# Side-chain swaps in an antibody against a bacterial iron transporter

An arginine on a loop of the target, a bacterial iron transporter, lay where the heavy and light chains of an antibody Fv met, and both chains touched it. All structures and binding outcomes here were predicted, and none was tested by experiment.

Target sequence: MTQTLDTLASGARGTISGYDGDPPMRLLEMGLVPGTPVEVVRLAPLGDPMDVRVRGFHLSVRKAEASRVVIEVAS

Starting antibody: VH: QVQLVQSGAEVKKPGSSVKVSCKASGGTFSKALIHWVRQAPGQGLEWMGEIFVLDGNIDYNQRFKGRVTITADESTSTAYMELSSLRSEDTAVYYCARAILLSLAFVMVIWGQGTLVTVSS VL: DIVMTQTPLSLSVTPGQPASISCRSSQSVLFFPDLNYLHWYLQKPGQSPQLLIYEASNRFSGVPDRFSGSGSGTDFTLKISRVEAEDVGVYYCMQNNDLPHTFGQGTKLEIK

This is the structural model for those sequences.
Amino acid sequence: MTQTLDTLASGARGTISGYDGDPPMRLLEMGLVPGTPVEVVRLAPLGDPMDVRVRGFHLSVRKAEASRVVIEVAS
Amino acid sequence: QVQLVQSGAEVKKPGSSVKVSCKASGGTFSKALIHWVRQAPGQGLEWMGEIFVLDGNIDYNQRFKGRVTITADESTSTAYMELSSLRSEDTAVYYCARAILLSLAFVMVIWGQGTLVTVSS
Amino acid sequence: DIVMTQTPLSLSVTPGQPASISCRSSQSVLFFPDLNYLHWYLQKPGQSPQLLIYEASNRFSGVPDRFSGSGSGTDFTLKISRVEAEDVGVYYCMQNNDLPHTFGQGTKLEIK
């Protein structure tokens, strides 16, 4: 099942399947490309940014960026 | 070829601070993920923290609770680790390491030569 | 913190004989579907650590094929099929599945 990264709750896991529109260059340069597994660790108290675990590090992703990241959700 | 060259050994008094430098050559420093790892004499490795230079994203080991500051200077291709309020148990070799994306994970591959910091009164 | 426990803590091996080192994590380091955030390092006497095995089972470039890694989830093994004098040092497993990243306590390999 697919959805955008910004819609995932804490603990959700999935694989990046692509981007809605042009990918944010920052994310591509940090290795967030199709096929990349990610996990949402937590959301900030105001819901933005998201703390995601990816490729052995933690990354803070703003909602505006996350809404462009298409995720195939893991079961 | 990427190399990391660290600053020289230091002797410090308790309560002072130390700032270890890690100068990168080769590779693109602006895209580097730099880790700091220490090793007390005769002991194992302890991860201290990391910085992704591109956006300044920093994660610290909470064991050091505000005593560690990690920074990077793109103009000199140099990462820094500063440890404050030094104690004798902070005597260790301090390493910087650059992680490389090998398959699905960034993995520490390139290590500096280490910097011995001795804390004694 | 994910605790990484190595056994044994010390090995003394006759050259040409095999060696095996176990690493157990207090929590799974497996991420979907097959990514184990588990790596093995060797620190030779007087040297910085060097990567041997990444993601549980992949040999790093230039590492001899007598080194192999296996396991998944919480139980991992590093094997040396025939120990050579140059293999002396301390072996560490390391996880980067969660913060803080943690190392095992190390396994010292010596030659008899």
């Amino acid at each position: 099942m697919t959805q955008t990264l910004d819609t995932l709750a804490s603990g959700a896991r999935g694989t990046i399947s692509g981007y809605d529109g042009d990918p944010p260059m920052r994310l591509l340069e940090m290795g967030l490309v199709p096929g990349t597994p990610v996990e949402v660790v937590r959301l900030a108290p105001l819901g933005d940014p998201m703390d995601v675990r990816v490729r052995g590090f933690h990354l803070s992703v703003r909602k505006a960026e996350a809404s462009r990241v298409v995720i195939e959700v893991a079961s | 070829q990427v190399q990391l060259v660290q600053s020289g050994a230091e002797v410090k008094k308790p309560g002072s601070s130390v700032k270890v430098s890690c100068k990168a050559s080769g590779g693109t420093f602006s895209k580097a993920l730099i880790h700091w790892v220490r090793q007390a004499p005769g002991q194992g490795l302890e991860w201290m923290g990391e910085i992704f230079v591109l956006d300044g994203n920093i994660d610290y080991n909470q064991r050091f609770k505000g005593r560690v500051t990690i920074t990077a200077d793109e103009s000199t291709s140099t990462a820094y680790m500063e440890l404050s309020s030094l104690r004798s148990e902070d005597t260790a070799v301090y390493y910087c390491a650059r992680a490389i994306l090998l398959s699905l994970a960034f993995v520490m591959v390139i290590w500096g030569q280490g910097t011995l910091v001795t804390v004694s009164s | 913190d994910i605790v990484m426990t190595q056994t044994p803590l010390s090995l003394s091996v006759t050259p040409g004989q095999p060696a095996s080192i176990s690493c157990r994590s207090s929590q799974s380091v497996l991420f979907f579907p097959d990514l184990n955030y588990l790596h093995w390092y060797l620190q030779k006497p007087g040297q910085s650590p060097q990567l041997l095995i990444y993601e549980a089972s992949n040999r790093f470039s230039g590492v001899p094929d007598r080194f192999s890694g296996s396991g998944s989830g919480t139980d991992f093994t590093l094997k040396i099929s025939r120990v050579e004098a140059e293999d002396v040092g301390v072996y560490y497993c390391m996880q980067n599945n969660d913060l803080p990243h943690t190392f095992g306590q190390g396994t010292k390999l010596e030659i008899k």

Numbering runs sequentially along each chain, without an antibody scheme. The arginine, target R55, led into G56 and a strand carrying F57 and H58. The antibody also reached target R26 and M30 on a helix, and P37 to E39 on another strand. Each variant was made from the baseline, meaning the best design so far.

## Heavy-chain E50F and light-chain N97Q

Judged against the baseline, this variant's predicted hold on the target was far looser. Heavy-chain E50 in CDR-H2 had only grazed target F57, while light-chain N97 in CDR-L3 had hydrogen-bonded through its backbone to target R53. The variant could not be placed reliably, and neither swap could be blamed alone. Both were dropped.

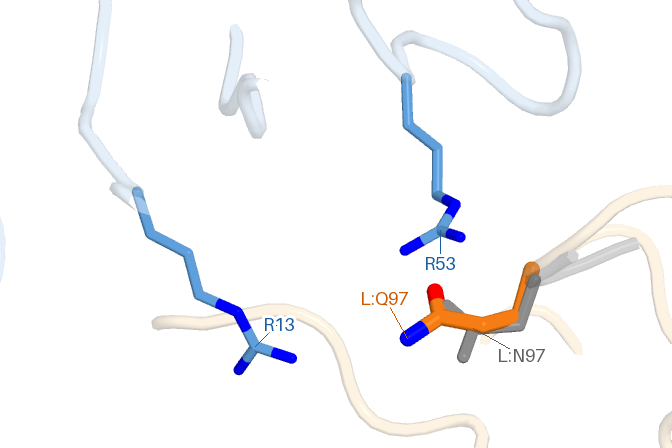
Light-chain N97Q, with the old side chain in gray, the new one in orange and target R13 and R53 in blue. In every panel, a dashed line is a polar contact in that particular model; the text counts only contacts that most of the models share.

## Light-chain F31L

The F31L variant was predicted to be a far weaker binder than the baseline. This CDR-L1 phenylalanine had lain against target P37, V38 and E39. Leucine is also hydrophobic but lacks the broad ring that probably suited this strand, although no dependable structure emerged to show it.

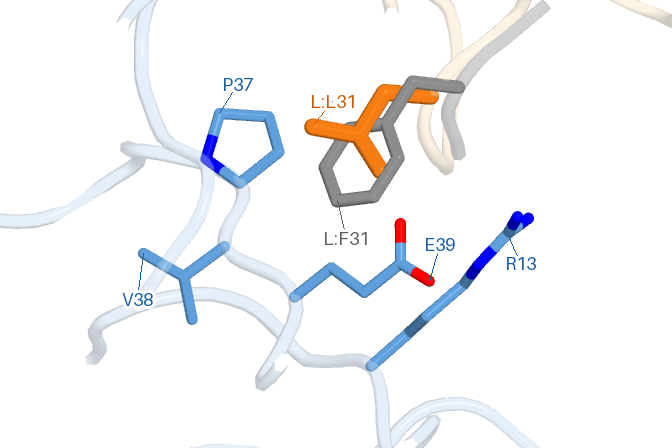
Light-chain F31L beside target R13, P37, V38 and E39.

## Light-chain L99F

Computed binding by the L99F variant trailed far behind the baseline's. The CDR-L3 leucine had rested on target H58. Where phenylalanine would sit was uncertain, but its larger, rigid ring may have crowded the site.

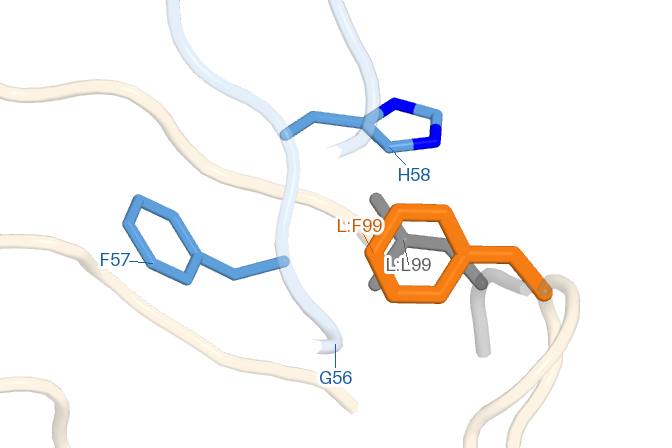
Light-chain L99F near target G56, F57 and H58.

## Heavy-chain L101Y

The modelled interface after L101Y was plausibly much less stable. Leucine in CDR-H3 had leaned on target R55, and an arginine's hydrocarbon stem can suit such a nonpolar partner. Tyrosine may have been too bulky, though its contacts could not be established.

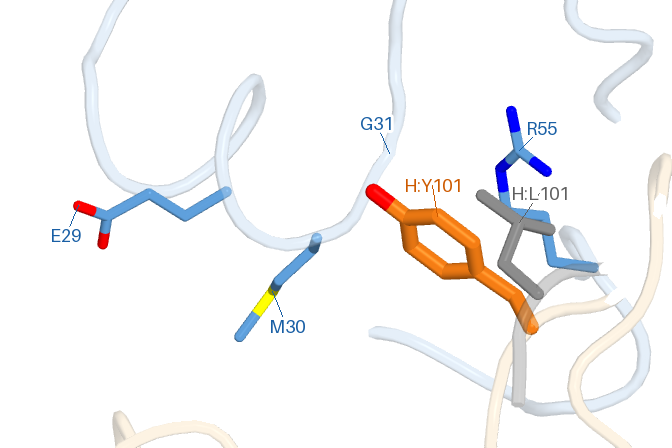
Heavy-chain L101Y with target E29, M30, G31 and R55.

## Light-chain D98G

As for D98G, the antibody was predicted to bind about as well as before. The CDR-L3 aspartate had formed a salt bridge with target R53, which glycine scarcely reached. Heavy-chain S103 also lost its backbone hydrogen bond to target R55. The salt bridge apparently added little, as often happens when water competes for charged groups. The baseline stayed unchanged.

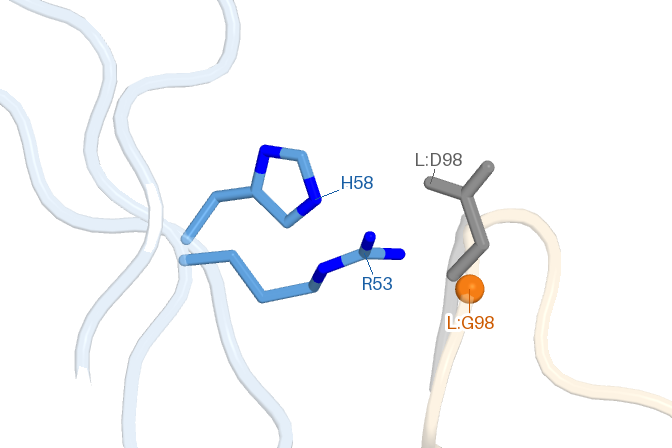
Light-chain D98G beside target R53 and H58.

## Light-chain F31P

With F31P, the predicted grip was far looser than the baseline's. The ring that had covered target P37 to E39 was gone, and no trustworthy arrangement took its place. Proline also constrains the backbone, but leucine's similar result suggested the missing ring as the shared cause.

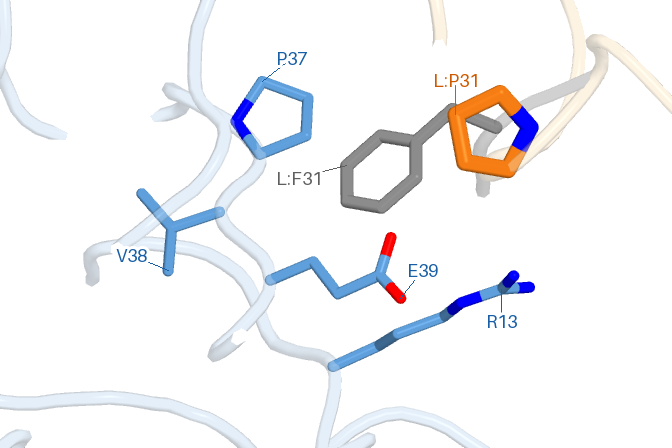
Light-chain F31P near target R13, P37, V38 and E39.

## Light-chain Y37G

The Y37G variant was a weaker predicted binder than the baseline. This CDR-L1 tyrosine had pressed against target R55 and G56 and hydrogen-bonded to the R55 backbone. Glycine has no side chain for either job, which probably explained the loss, though the variant's placement was uncertain.

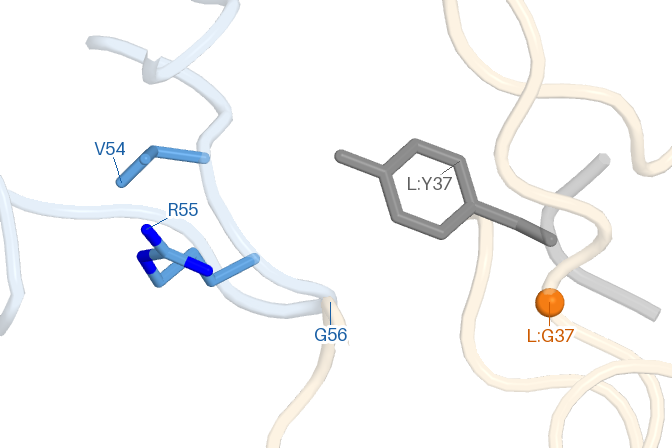
Light-chain Y37G with target V54, R55 and G56.

## Heavy-chain L33V

Predicted binding with L33V fell far short of the baseline's. The CDR-H1 leucine had only brushed target F57, and valine could not be positioned with confidence. So light a contact did not explain so large a loss.

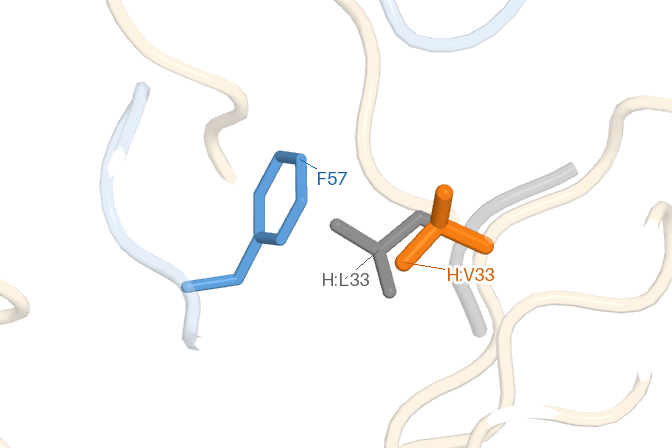
Heavy-chain L33V beside target F57.

## Heavy-chain F106Y

After F106Y, the modelled interface was plausibly more stable. Tyrosine preserved this CDR-H3 position's packing against target M30, R55 and F57, along with its backbone-to-backbone hydrogen bond to R55. It added a hydrogen bond to the target M30 backbone, while light-chain P33 gained contact with target P37. The likely benefit was a hydroxyl finding a partner without disturbing the ring. This variant became the baseline.

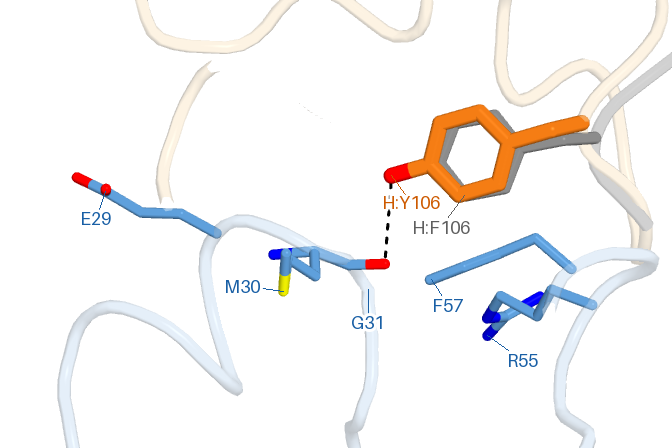
Heavy-chain F106Y among target E29, M30, G31, R55 and F57.

## Heavy-chain L104D and light-chain L99I

With L104D and L99I together, the antibody ended up binding better in the prediction. Heavy-chain D104 in CDR-H3 kept the backbone hydrogen bond to target R55, and light-chain I99 still rested on target H58. Heavy-chain N57 and A105 gained contact with target L59 and R55, respectively. Meanwhile, light-chain Y37 lost its hydrogen bond and light-chain D98 its salt bridge.

A negative charge near the arginine may have helped, as may isoleucine's different branching, but neither swap was tested alone. Both were carried forward.

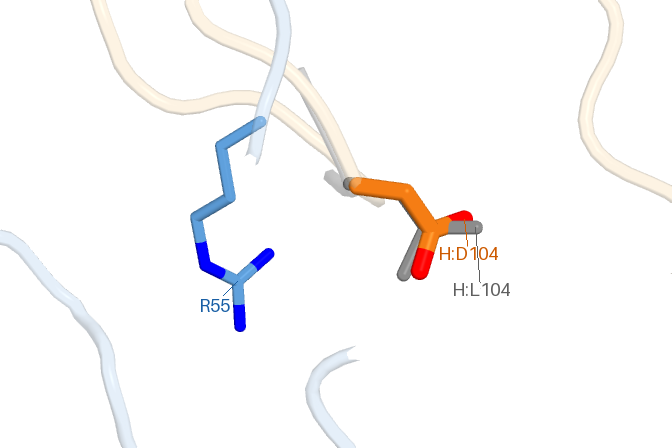
Heavy-chain L104D beside target R55.

## Heavy-chain D59N

The D59N variant's predicted hold was firmer than the baseline's. Aspartate in CDR-H2 had hardly met target H58, whereas asparagine hydrogen-bonded to its backbone. An amide can donate a hydrogen bond that a charged carboxylate cannot, a likely reason for the gain. Heavy-chain D55 also settled against target R26, while heavy-chain L54 left target M30. The swap joined the baseline.

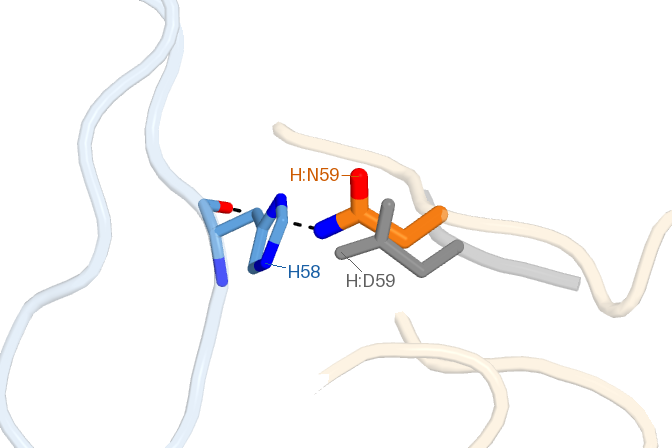
Heavy-chain D59N beside target H58.

## Heavy-chain N57M

N57M gave a weaker predicted binder than the baseline. The CDR-H2 asparagine had hydrogen-bonded to the backbone of target H58 and S60 and touched L59. Methionine lay along target F57, H58 and L59 without those bonds. Although contacts shifted elsewhere too, this suggested that extra packing could not replace polar pairing with the strand.

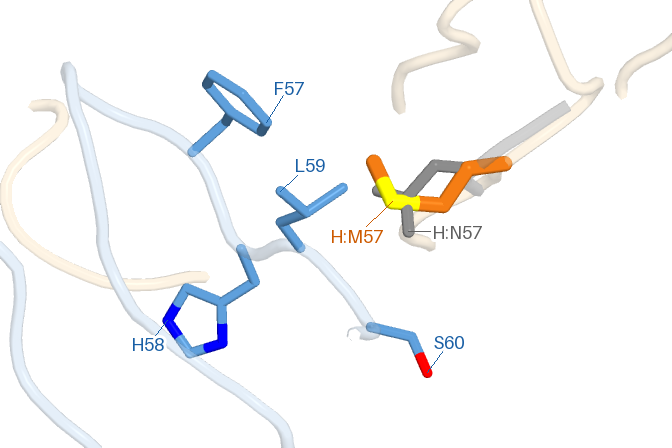
Heavy-chain N57M along target F57, H58, L59 and S60.

## Heavy-chain K31I and N59D

Computed binding with K31I and N59D trailed that of the baseline. At heavy-chain position 31 in CDR-H1, isoleucine touched target E29 as lysine had, but without a complementary charge. Heavy-chain D59 lost the hydrogen bond to the target H58 backbone. Undoing the earlier favorable swap probably contributed, while the effect of K31I itself remained unknown.

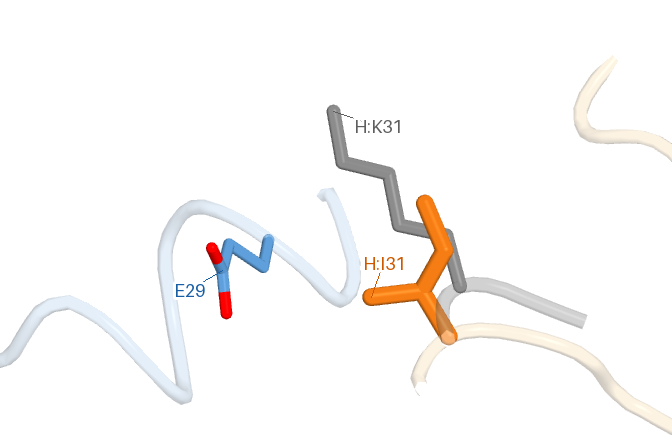
Heavy-chain K31I beside target E29.

## Light-chain D98T

The modelled interface after D98T was plausibly as stable as before. In this baseline, the aspartate hydrogen-bonded to target H58, whereas threonine only skimmed target R53 and H58. As with glycine, the aspartate's contacts seemed dispensable. The baseline kept its aspartate.

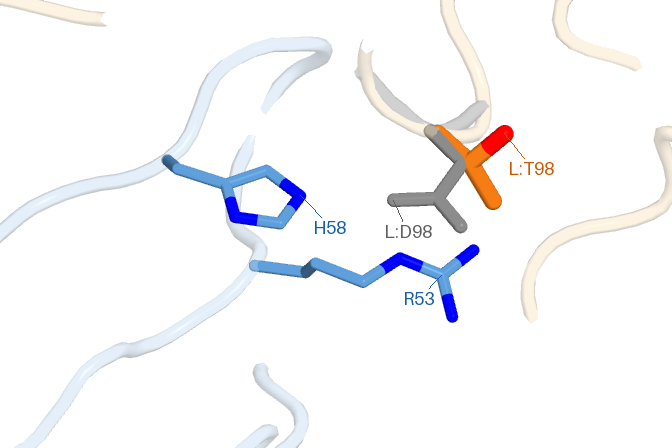
Light-chain D98T near target R53 and H58.

## Heavy-chain F52L

As for F52L, the antibody was predicted to bind worse. The CDR-H2 phenylalanine had spanned target M30 and F57, but leucine reached only M30. Heavy-chain D55 also lost touch with target M30, though light-chain L35 gained contact with target P37. The smaller side chain seemed unable to bridge helix and strand.

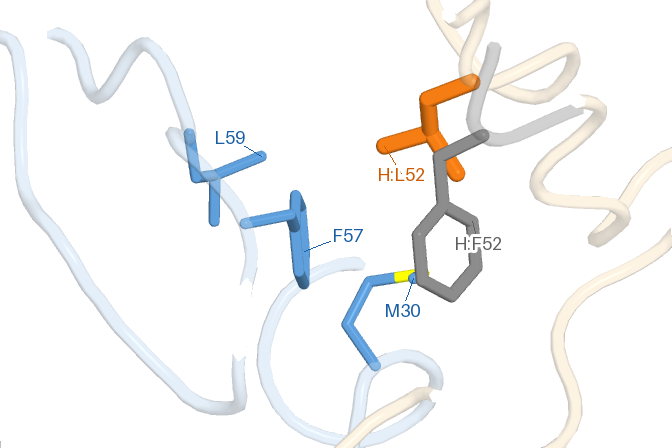
Heavy-chain F52L with target M30, F57 and L59.

## Light-chain N96R

Against the baseline, the N96R variant's predicted hold was far looser. Asparagine in CDR-L3 had made only glancing contact with target G56. Arginine hydrogen-bonded to that residue's backbone, and light-chain D98 regained its salt bridge with target R53. However, heavy-chain A105 and light-chain Y37 lost their packing against target R55, and light-chain F32 left target A74. Accommodating the long side chain may have cost more than the new bonds repaid.

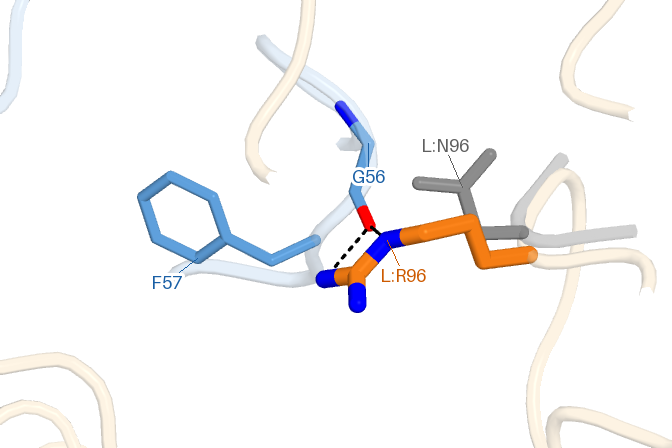
Light-chain N96R beside target G56 and F57.

## The best design and what the target favored

The best design carried heavy-chain D59N, L104D and F106Y with light-chain L99I. Its predicted binding was far better than the starting antibody's, and its interface was modelled with confidence.

Final antibody: VH: QVQLVQSGAEVKKPGSSVKVSCKASGGTFSKALIHWVRQAPGQGLEWMGEIFVLDGNINYNQRFKGRVTITADESTSTAYMELSSLRSEDTAVYYCARAILLSDAYVMVIWGQGTLVTVSS VL: DIVMTQTPLSLSVTPGQPASISCRSSQSVLFFPDLNYLHWYLQKPGQSPQLLIYEASNRFSGVPDRFSGSGSGTDFTLKISRVEAEDVGVYYCMQNNDIPHTFGQGTKLEIK

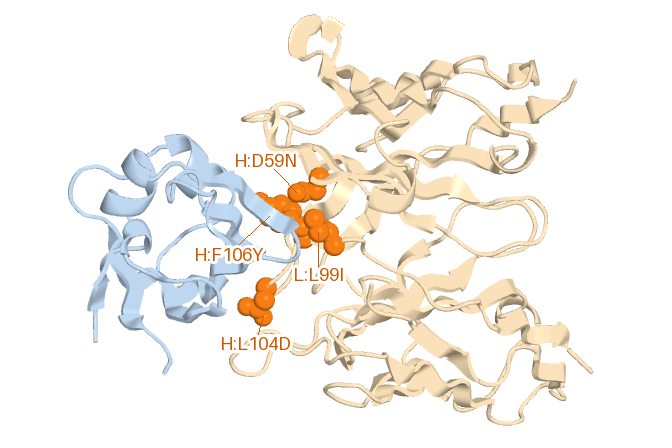
The whole final complex, with the target in pale blue, the antibody in pale orange and side chains that differ from the start as orange spheres.

The predictions favored aromatic rings across the site: light-chain F31 over target P37 to E39, light-chain Y37 against target R55 and G56, and heavy-chain F52 and Y106 over target M30 and F57. They also favored side chains that hydrogen-bonded to the target's backbone, namely tyrosine at heavy-chain 106 and asparagine at heavy-chain 57 and 59. Aspartate at heavy-chain 104 and isoleucine at light-chain 99 were supported only as a pair, while light-chain 98 tolerated losing its charge.

The predictions argued against removing those rings, shortening heavy-chain L33, or trading a backbone-binding amide for hydrophobic contact. They also disfavored the bulkier side chains tried at heavy-chain 101 and light-chain 96 and 99, where compact residues appeared to fit best against the target's stretch from R55 to H58.